Substitutions in a nanobody against a clostridial TetR-like protein

The target is a TetR-like C-terminal domain-containing protein from Clostridium sp.

Target sequence, possibly a single domain: MDYTFIEKLKDAIRHCKIPLDTTSSEIEAHYCISFAISGCIGVIQKWLEDDMKTSPKNMAEITVKLL

Starting nanobody, numbered sequentially like the target: DVQLVESGGGLVQAGGSLRLSCAASGFTFNTIYDYWGRQAPGKGREWVSGIASNDGSTAYASSVKGRFTISRDNAKNTLYLQMNNLKPEDTALYYCVKLVLKFDPDTGSLYLEDYWGQGTQVTVSS

The two are predicted to dock like this:
């Protein structure tokens, strides 16, 4: 795995904001975090199953749109 | 403090086997993915195999499929890589990586952080 992918993935996740800071109850926050964790794992696994054919930049852009 | 320590590397003849271990300590964060990478002399780092924290599903680089098996023992906080039918092109420094999802309560943001070990050398002679 290229260093560039990991850094771009970190950047993509930084653009994901979970609305824990404004309106969420503690219960809602836990579900949002669980959703984000599962989503990140799913994106990483799919990308790896595709032999990383999609560029790290495209993966970051896709991840931002999904979250 | 997260600390990752690899072991099990060494010199082995082509066709041989090795089992790498990565002992983790100081887990206080949501791990989402564990993986092994390697760096051969004069080459960039290459992802080898990973295992997801949620359901234990595994993935392999095409160059090692059928020869390498990743596994994890959660009771021992240890990640393994069983390497069979080793080839000279498998010669590399092997390292484990833990991807962790962290939450910053001050900004309400999620971010990934990676932790890695120092690596263990695997040398496969022809």
């Amino acid at each position: 795995m290229d260093y560039t992918f990991i850094e771009k993935l970190k950047d993509a996740i930084r653009h994901c904001k979970i609305p824990l800071d404004t309106t969420s109850s503690e219960i809602e926050a836990h579900y949002c975090i669980s959703f984000a964790i599962s989503g990140c794992i799913g994106v990483i696994q799919k990308w790896l199953e595709d032999d990383m054919k999609t560029s790290p930049k495209n993966m970051a852009e896709i991840t931002v749109k999904l979250l | 403090d997260v600390q990752l320590v690899e072991s099990g590397g060494g010199l082995v003849q082509a066709g041989g086997s090795l089992r790498l271990s990565c002992a983790a300590s100081g887990f206080t964060f949501n791990t989402i993915y564990d993986y092994w990478g390697r760096q051969a002399p004069g080459k960039g780092r290459e992802w080898v195999s990973g295992i997801a924290s949620n359901d234990g599903s595994t993935a392999y680089a095409s160059s090692v499929k059928g020869r390498f098996t990743i596994s994890r023992d959660n009771a021992k906080n240890t990640l393994y890589l069983q390497m069979n039918n080793l080839k000279p092109e498998d010669t590399a420094l092997y390292y484990c990586v833990k991807l962790v999802l962290k939450f910053d309560p001050d900004t309400g943001s999620l971010y990934l952080e990676d932790y890695w070990g120092q690596g263990t050398q695997v040398t496969v002679s022809s």

All structures and binding effects here are computed predictions, and none has been measured.

The first trial is S53N, in CDR2 of a binder that cannot be placed reliably on the target. The substitution probably makes little difference to predicted binding. The pose remains uncertain, leaving no contacts to interpret, and the starting design stays the incumbent.

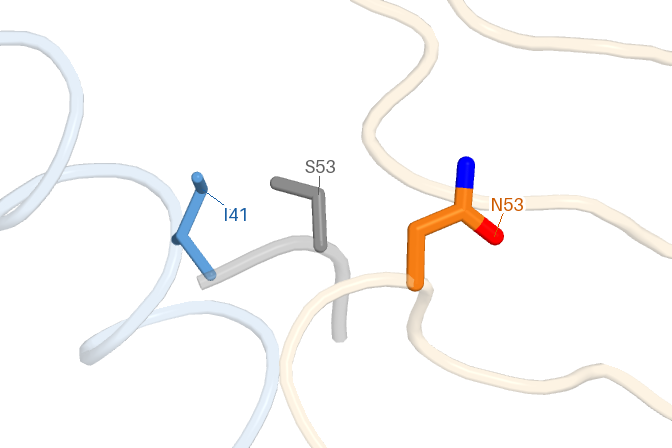
S53N near target I41, with the old side chain gray, the new one orange and target residues blue. In every panel, a dashed line is a polar contact in that particular model; only those that persist from model to model count as bonds in the text.

Next door, A52Q lengthens another CDR2 residue with no known contacts. It seems to enhance predicted affinity and is kept. The binder now has a credible pose, with Q52 against target L48, perhaps because glutamine spans a gap that alanine cannot.

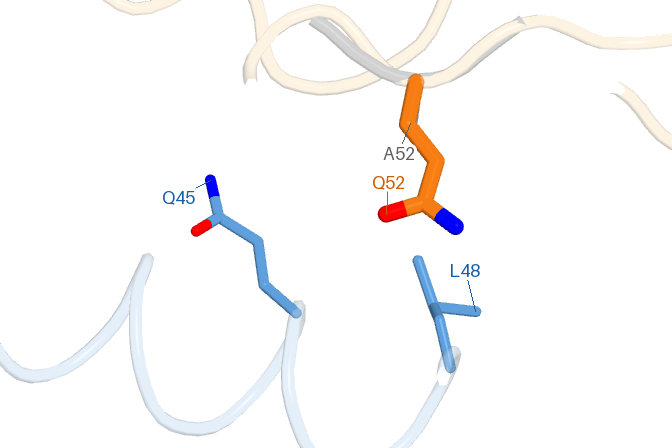
A52Q near target Q45 and L48, with the old binder laid onto the new pose.

L110V shortens a CDR3 leucine that rests against target C16, I18, A36 and C40 and makes a backbone hydrogen bond with C16. In this variant, predicted recognition is poorer, so leucine stays. The pose becomes uncertain again, suggesting that the shorter, beta-branched valine cannot fill this hydrophobic patch.

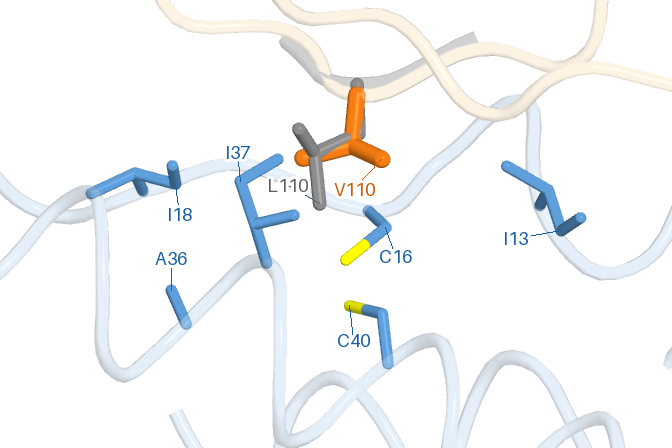
L110V among target I13, C16, I18, A36, I37 and C40.

I32V/S57Y/P105Y spans all three loops. CDR1 I32 touches target I41 and I44, while CDR2 S57 and CDR3 P105 have no lasting partners. With these substitutions, the binder is expected to bind more tightly, and all are kept. V32 retains I44, Y57 lies against target E49 and hydrogen-bonds to D51, and Y105 meets target I33. The tyrosines plausibly widen the interface, though no substitution can be credited individually.

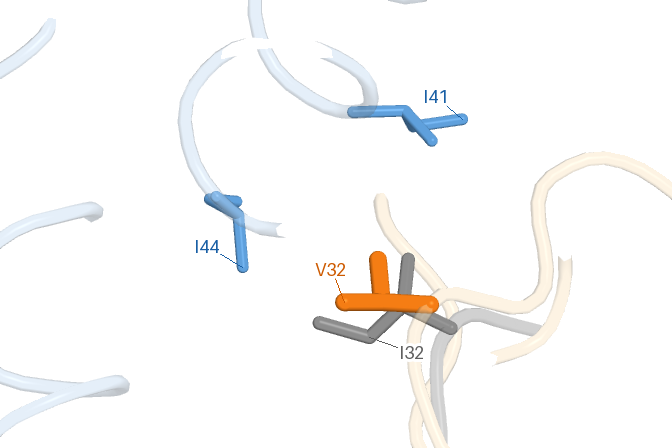
I32V beside target I41 and I44.

Y35F removes the hydroxyl from a CDR1 ring that touches target Y3 and I6. Predicted binding goes up, giving a new incumbent. F35 also reaches target F5, binder L101 gains target C40 and I41, and the V32 backbone bonds to target Q45, although Q52 leaves L48. A wholly nonpolar ring likely settles better into this greasy surface.

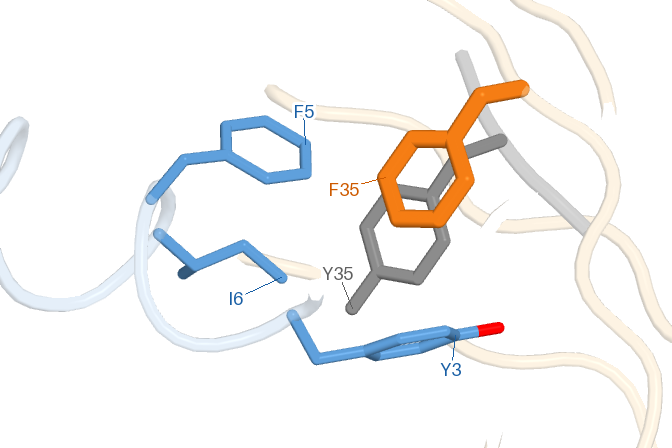
Y35F with target Y3, F5 and I6.

N54L/Y105V/G108Y/L112Q changes CDR2 N54, which hydrogen-bonds to target Q45, and three CDR3 residues. Y105 touches target I33, G108 pairs its backbone with I18, and L112 lies across L9, K10 and I13. The combination probably impairs predicted binding severely and is dropped. No reliable pose survives. Losing a hydrogen bond, crowding the glycine site and weakening hydrophobic contacts could all contribute.

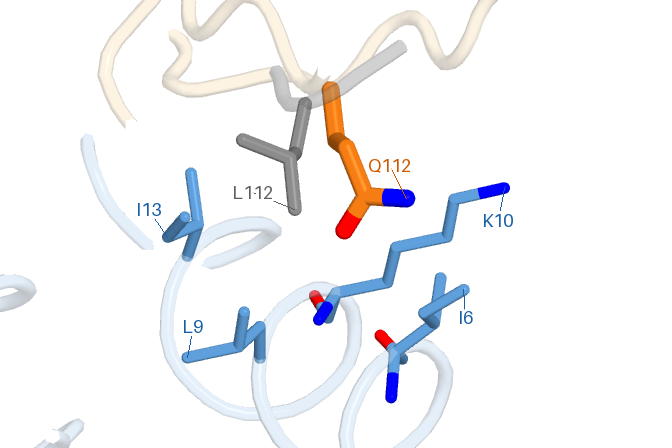
L112Q near target I6, L9, K10 and I13, with the variant laid onto the earlier pose.

F35Y/Q52A restores two starting residues. F35 touches target Y3, F5 and I6, and Q52 now leans on target Q45 and bonds to its backbone. The pair seems to diminish predicted affinity and is discarded. Y35 loses F5, while A52 only grazes Q45 and L48, consistent with the earlier single substitutions.

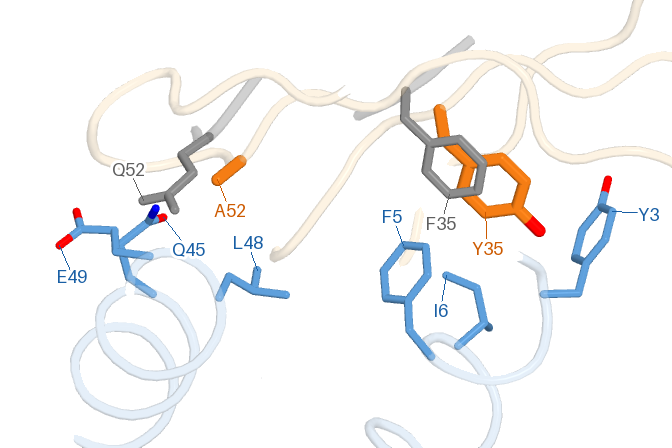
F35Y/Q52A with target Y3, F5, I6, Q45, L48 and E49.

In N30I/D55E/Y105M/G108S, CDR1 N30 touches target I37 and CDR2 D55 sits near the like charge of target E49. Y105 and G108 meet target I33 and I18 as before. Predicted recognition is poorer in this variant, and the incumbent stands. S108 keeps the backbone bond, but I30 and E55 find no stable partners and M105 only brushes I33. Lost packing is a plausible cause.

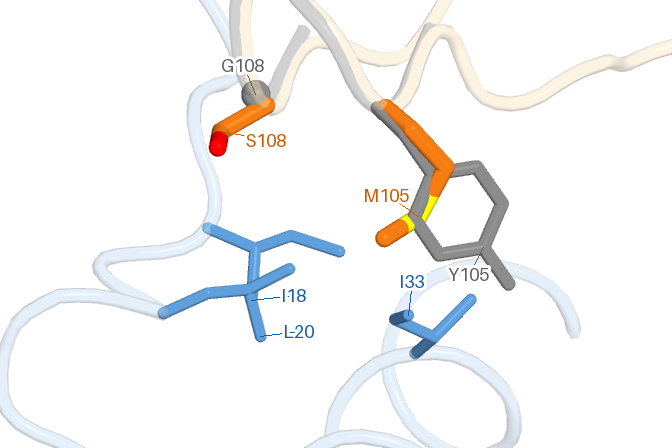
G108S and Y105M near target I18, L20 and I33.

D114Y replaces a CDR3 aspartate that forms a salt bridge with target K10. With tyrosine here, the binder is expected to bind less tightly, so aspartate stays. The ring lies against target I6 and K10, but binder L99 loses I6 and W116 loses target Y3. The new packing apparently cannot repay those losses and the broken charge pair.

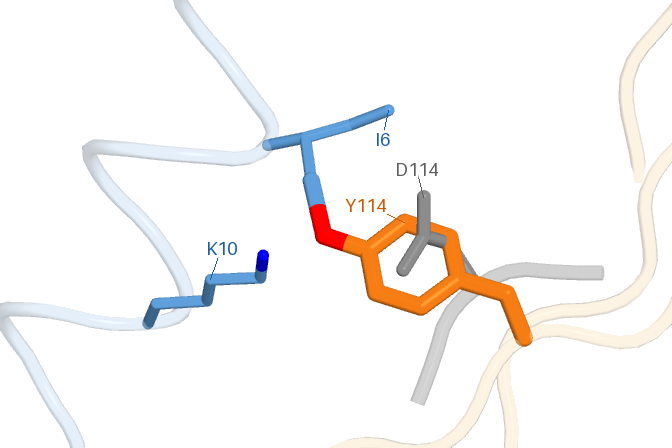
D114Y beside target I6 and K10.

F35Y/Q52I/S109T revisits F35, in the target's Y3, F5 and I6 patch, and Q52, bonded to the Q45 backbone. It also changes CDR3 S109, which hydrogen-bonds to target K17. Predicted binding goes down, and the set is dropped. Y35 gains a hydrogen bond to Y3 but again loses F5. I52 touches Q45 and E49, and T109 touches C16 and K17. Binder S53 and N54 lose their bonds to Q45, which may add to the cost.

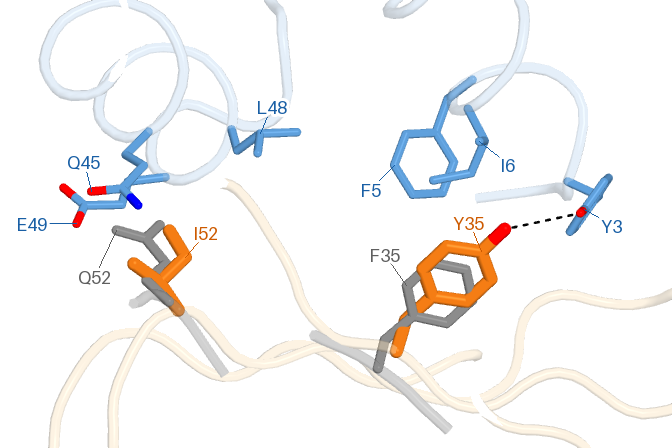
F35Y/Q52I with target Y3, F5, I6, Q45, L48 and E49.

In S53G/F103Y/G108S/Y111W, S53 hydrogen-bonds to target Q45. In CDR3, F103 nestles among target I18, L20 and I33, G108 pairs with I18, and Y111 skims I13. These substitutions probably impair predicted binding and are not kept. G53 gives up its hydrogen bond, and Y103 bonds to the I18 backbone but loses L20, while S108 and W111 change little. Either loss could be responsible.

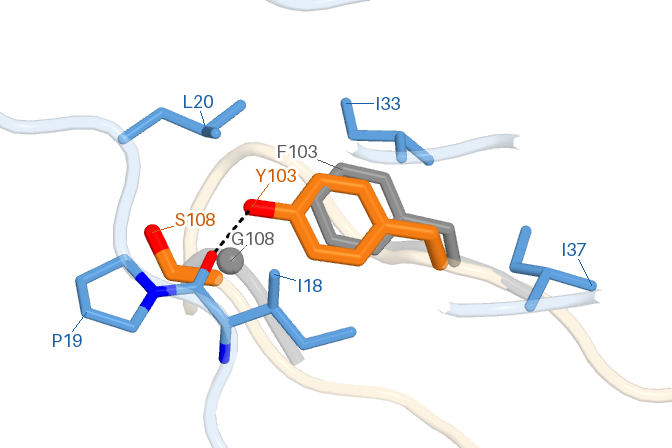
F103Y and G108S near target I18, P19, L20, I33 and I37.

S109W puts a large ring in place of the serine bonded to target K17. It seems to leave predicted affinity about intact, and the incumbent is unchanged. W109 spreads over target H15, C16 and K17, so added packing may simply offset the missing hydrogen bond.

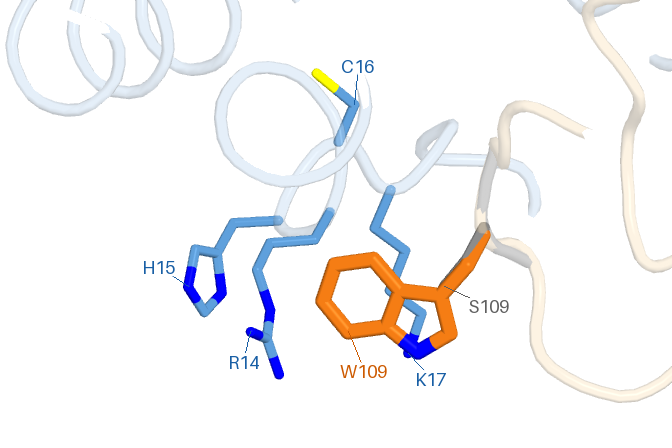
S109W beside target R14, H15, C16 and K17.

Y33I/D55T changes a CDR1 tyrosine touching target F5 and L48, along with the aspartate near target E49. In this variant, predicted recognition is better, and it becomes the incumbent. Binder I33 keeps L48, T55 lightly brushes Q45 and E49, and N30 gains target I41, though S53 loses its bond to Q45. Relief of charge repulsion is an attractive explanation, but the substitutions are not tested separately.

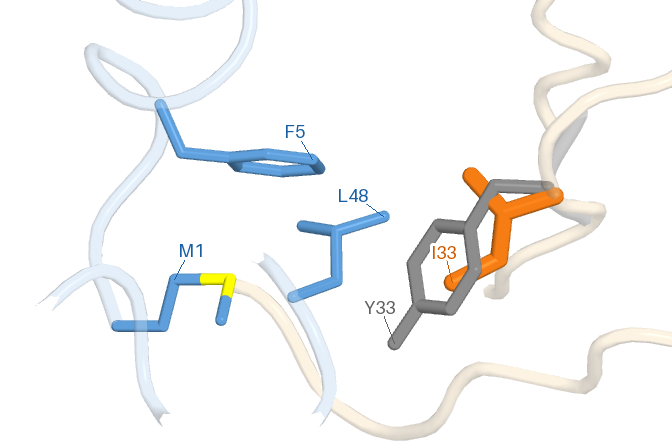
Y33I near target M1, F5 and L48.

L99F/S109L/L110E lies wholly in CDR3. L99 touches target I6, S109 now only skims C16 and K17, and L110 occupies the patch at C16, A36 and C40. With these changes, the binder is expected to bind far less tightly, and they are discarded. The pose shifts: F99 keeps I6, L109 moves to target H30 and I33, and E110 leaves the patch and loses its backbone bond. A carboxylate likely suits that nonpolar site badly.

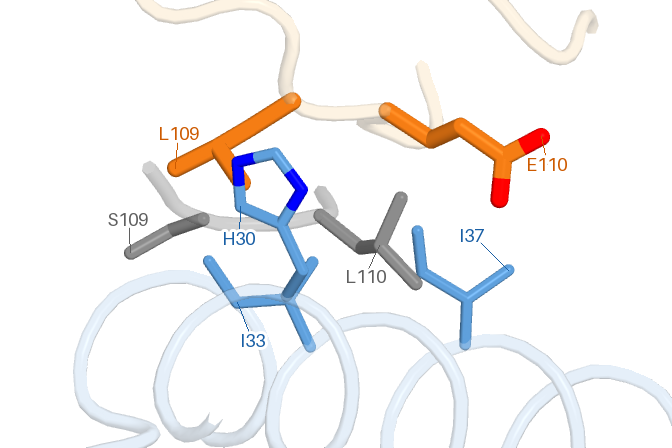
L110E and S109L near target H30, I33 and I37, with the old binder laid onto the new pose.

In N30S/Y57L/S109T/L112D, N30 touches target I37 and I41, Y57 touches E49, S109 skims C16 and K17, and L112 covers L9, K10 and I13. Predicted binding falls steeply, so the incumbent stands. In a shifted pose, S30 loses contact, the L57 backbone bonds to target Q45, and T109 meets C16 and K17. D112 forms a salt bridge with K10 but abandons L9, apparently a poor exchange, though the other substitutions may share the blame.

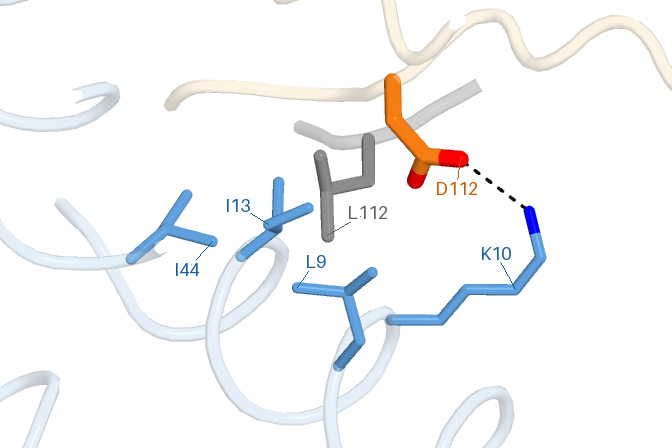
L112D with target L9, K10, I13 and I44.

In Q52V/S53P/T55K/T107S, Q52 rests on target Q45, S53 has no lasting partner, T55 brushes Q45 and E49, and the backbone of CDR3 T107 bonds to target K17. The set probably improves predicted binding and is kept. V52 holds Q45, while P53, K55 and S107 make only glancing contacts. Binder I33 gains target F5, and Y57 gains L48 and a bond to its backbone. CDR2 may be better seated, but the substituted residues' own contacts do not explain the gain.

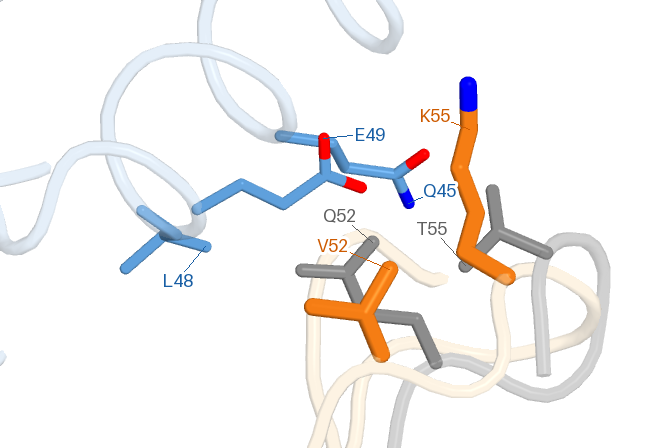
Q52V and T55K near target Q45, L48 and E49.

This design is the best of the run, with a confidently modelled interface and far better predicted binding than the start. It carries I32V/Y33I/Y35F/A52V/S53P/D55K/S57Y/P105Y/T107S.

Final sequence: DVQLVESGGGLVQAGGSLRLSCAASGFTFNTVIDFWGRQAPGKGREWVSGIVPNKGYTAYASSVKGRFTISRDNAKNTLYLQMNNLKPEDTALYYCVKLVLKFDYDSGSLYLEDYWGQGTQVTVSS

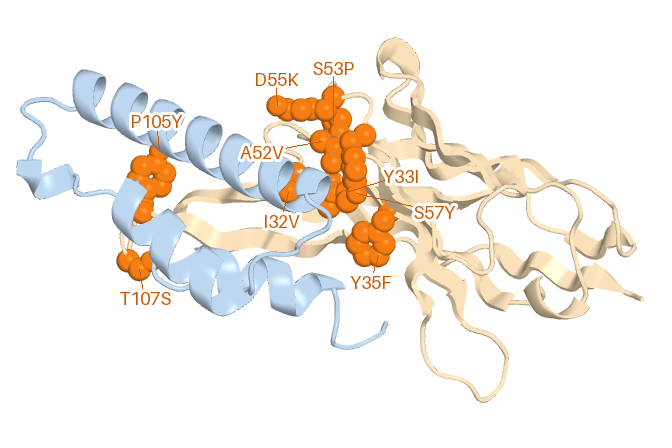
The final complex, with the target pale blue, the binder pale orange and side chains that differ from the start as orange spheres.

The predictions favor a binder that covers this target's hydrophobic helices with nonpolar side chains. In CDR3, that means leucine at 110 against target C16, I18 and C40, leucine at 112 across L9, K10 and I13, and L101, F103 and Y105 along the helix running from target I33 to I41. In CDR1, phenylalanine suits position 35, beside target F5 and I6, with aliphatic residues at 32 and 33 against I44 and L48. In CDR2, position 52 seems to need more than alanine to reach target Q45, and Y57 covers L48 and E49 while bonding to D51.

The favored polar anchors are the salt bridge from binder D114 to target K10, and backbone bonds from binder 108 and 110 to target I18 and C16 and from 31 and 32 to Q45. The predictions argue against shortening L110, adding a hydroxyl at 35 or trading D114 for a ring. On evidence from combined substitutions only, they also disfavor polar or charged residues at 110 and 112, and an acid at 55 facing target E49.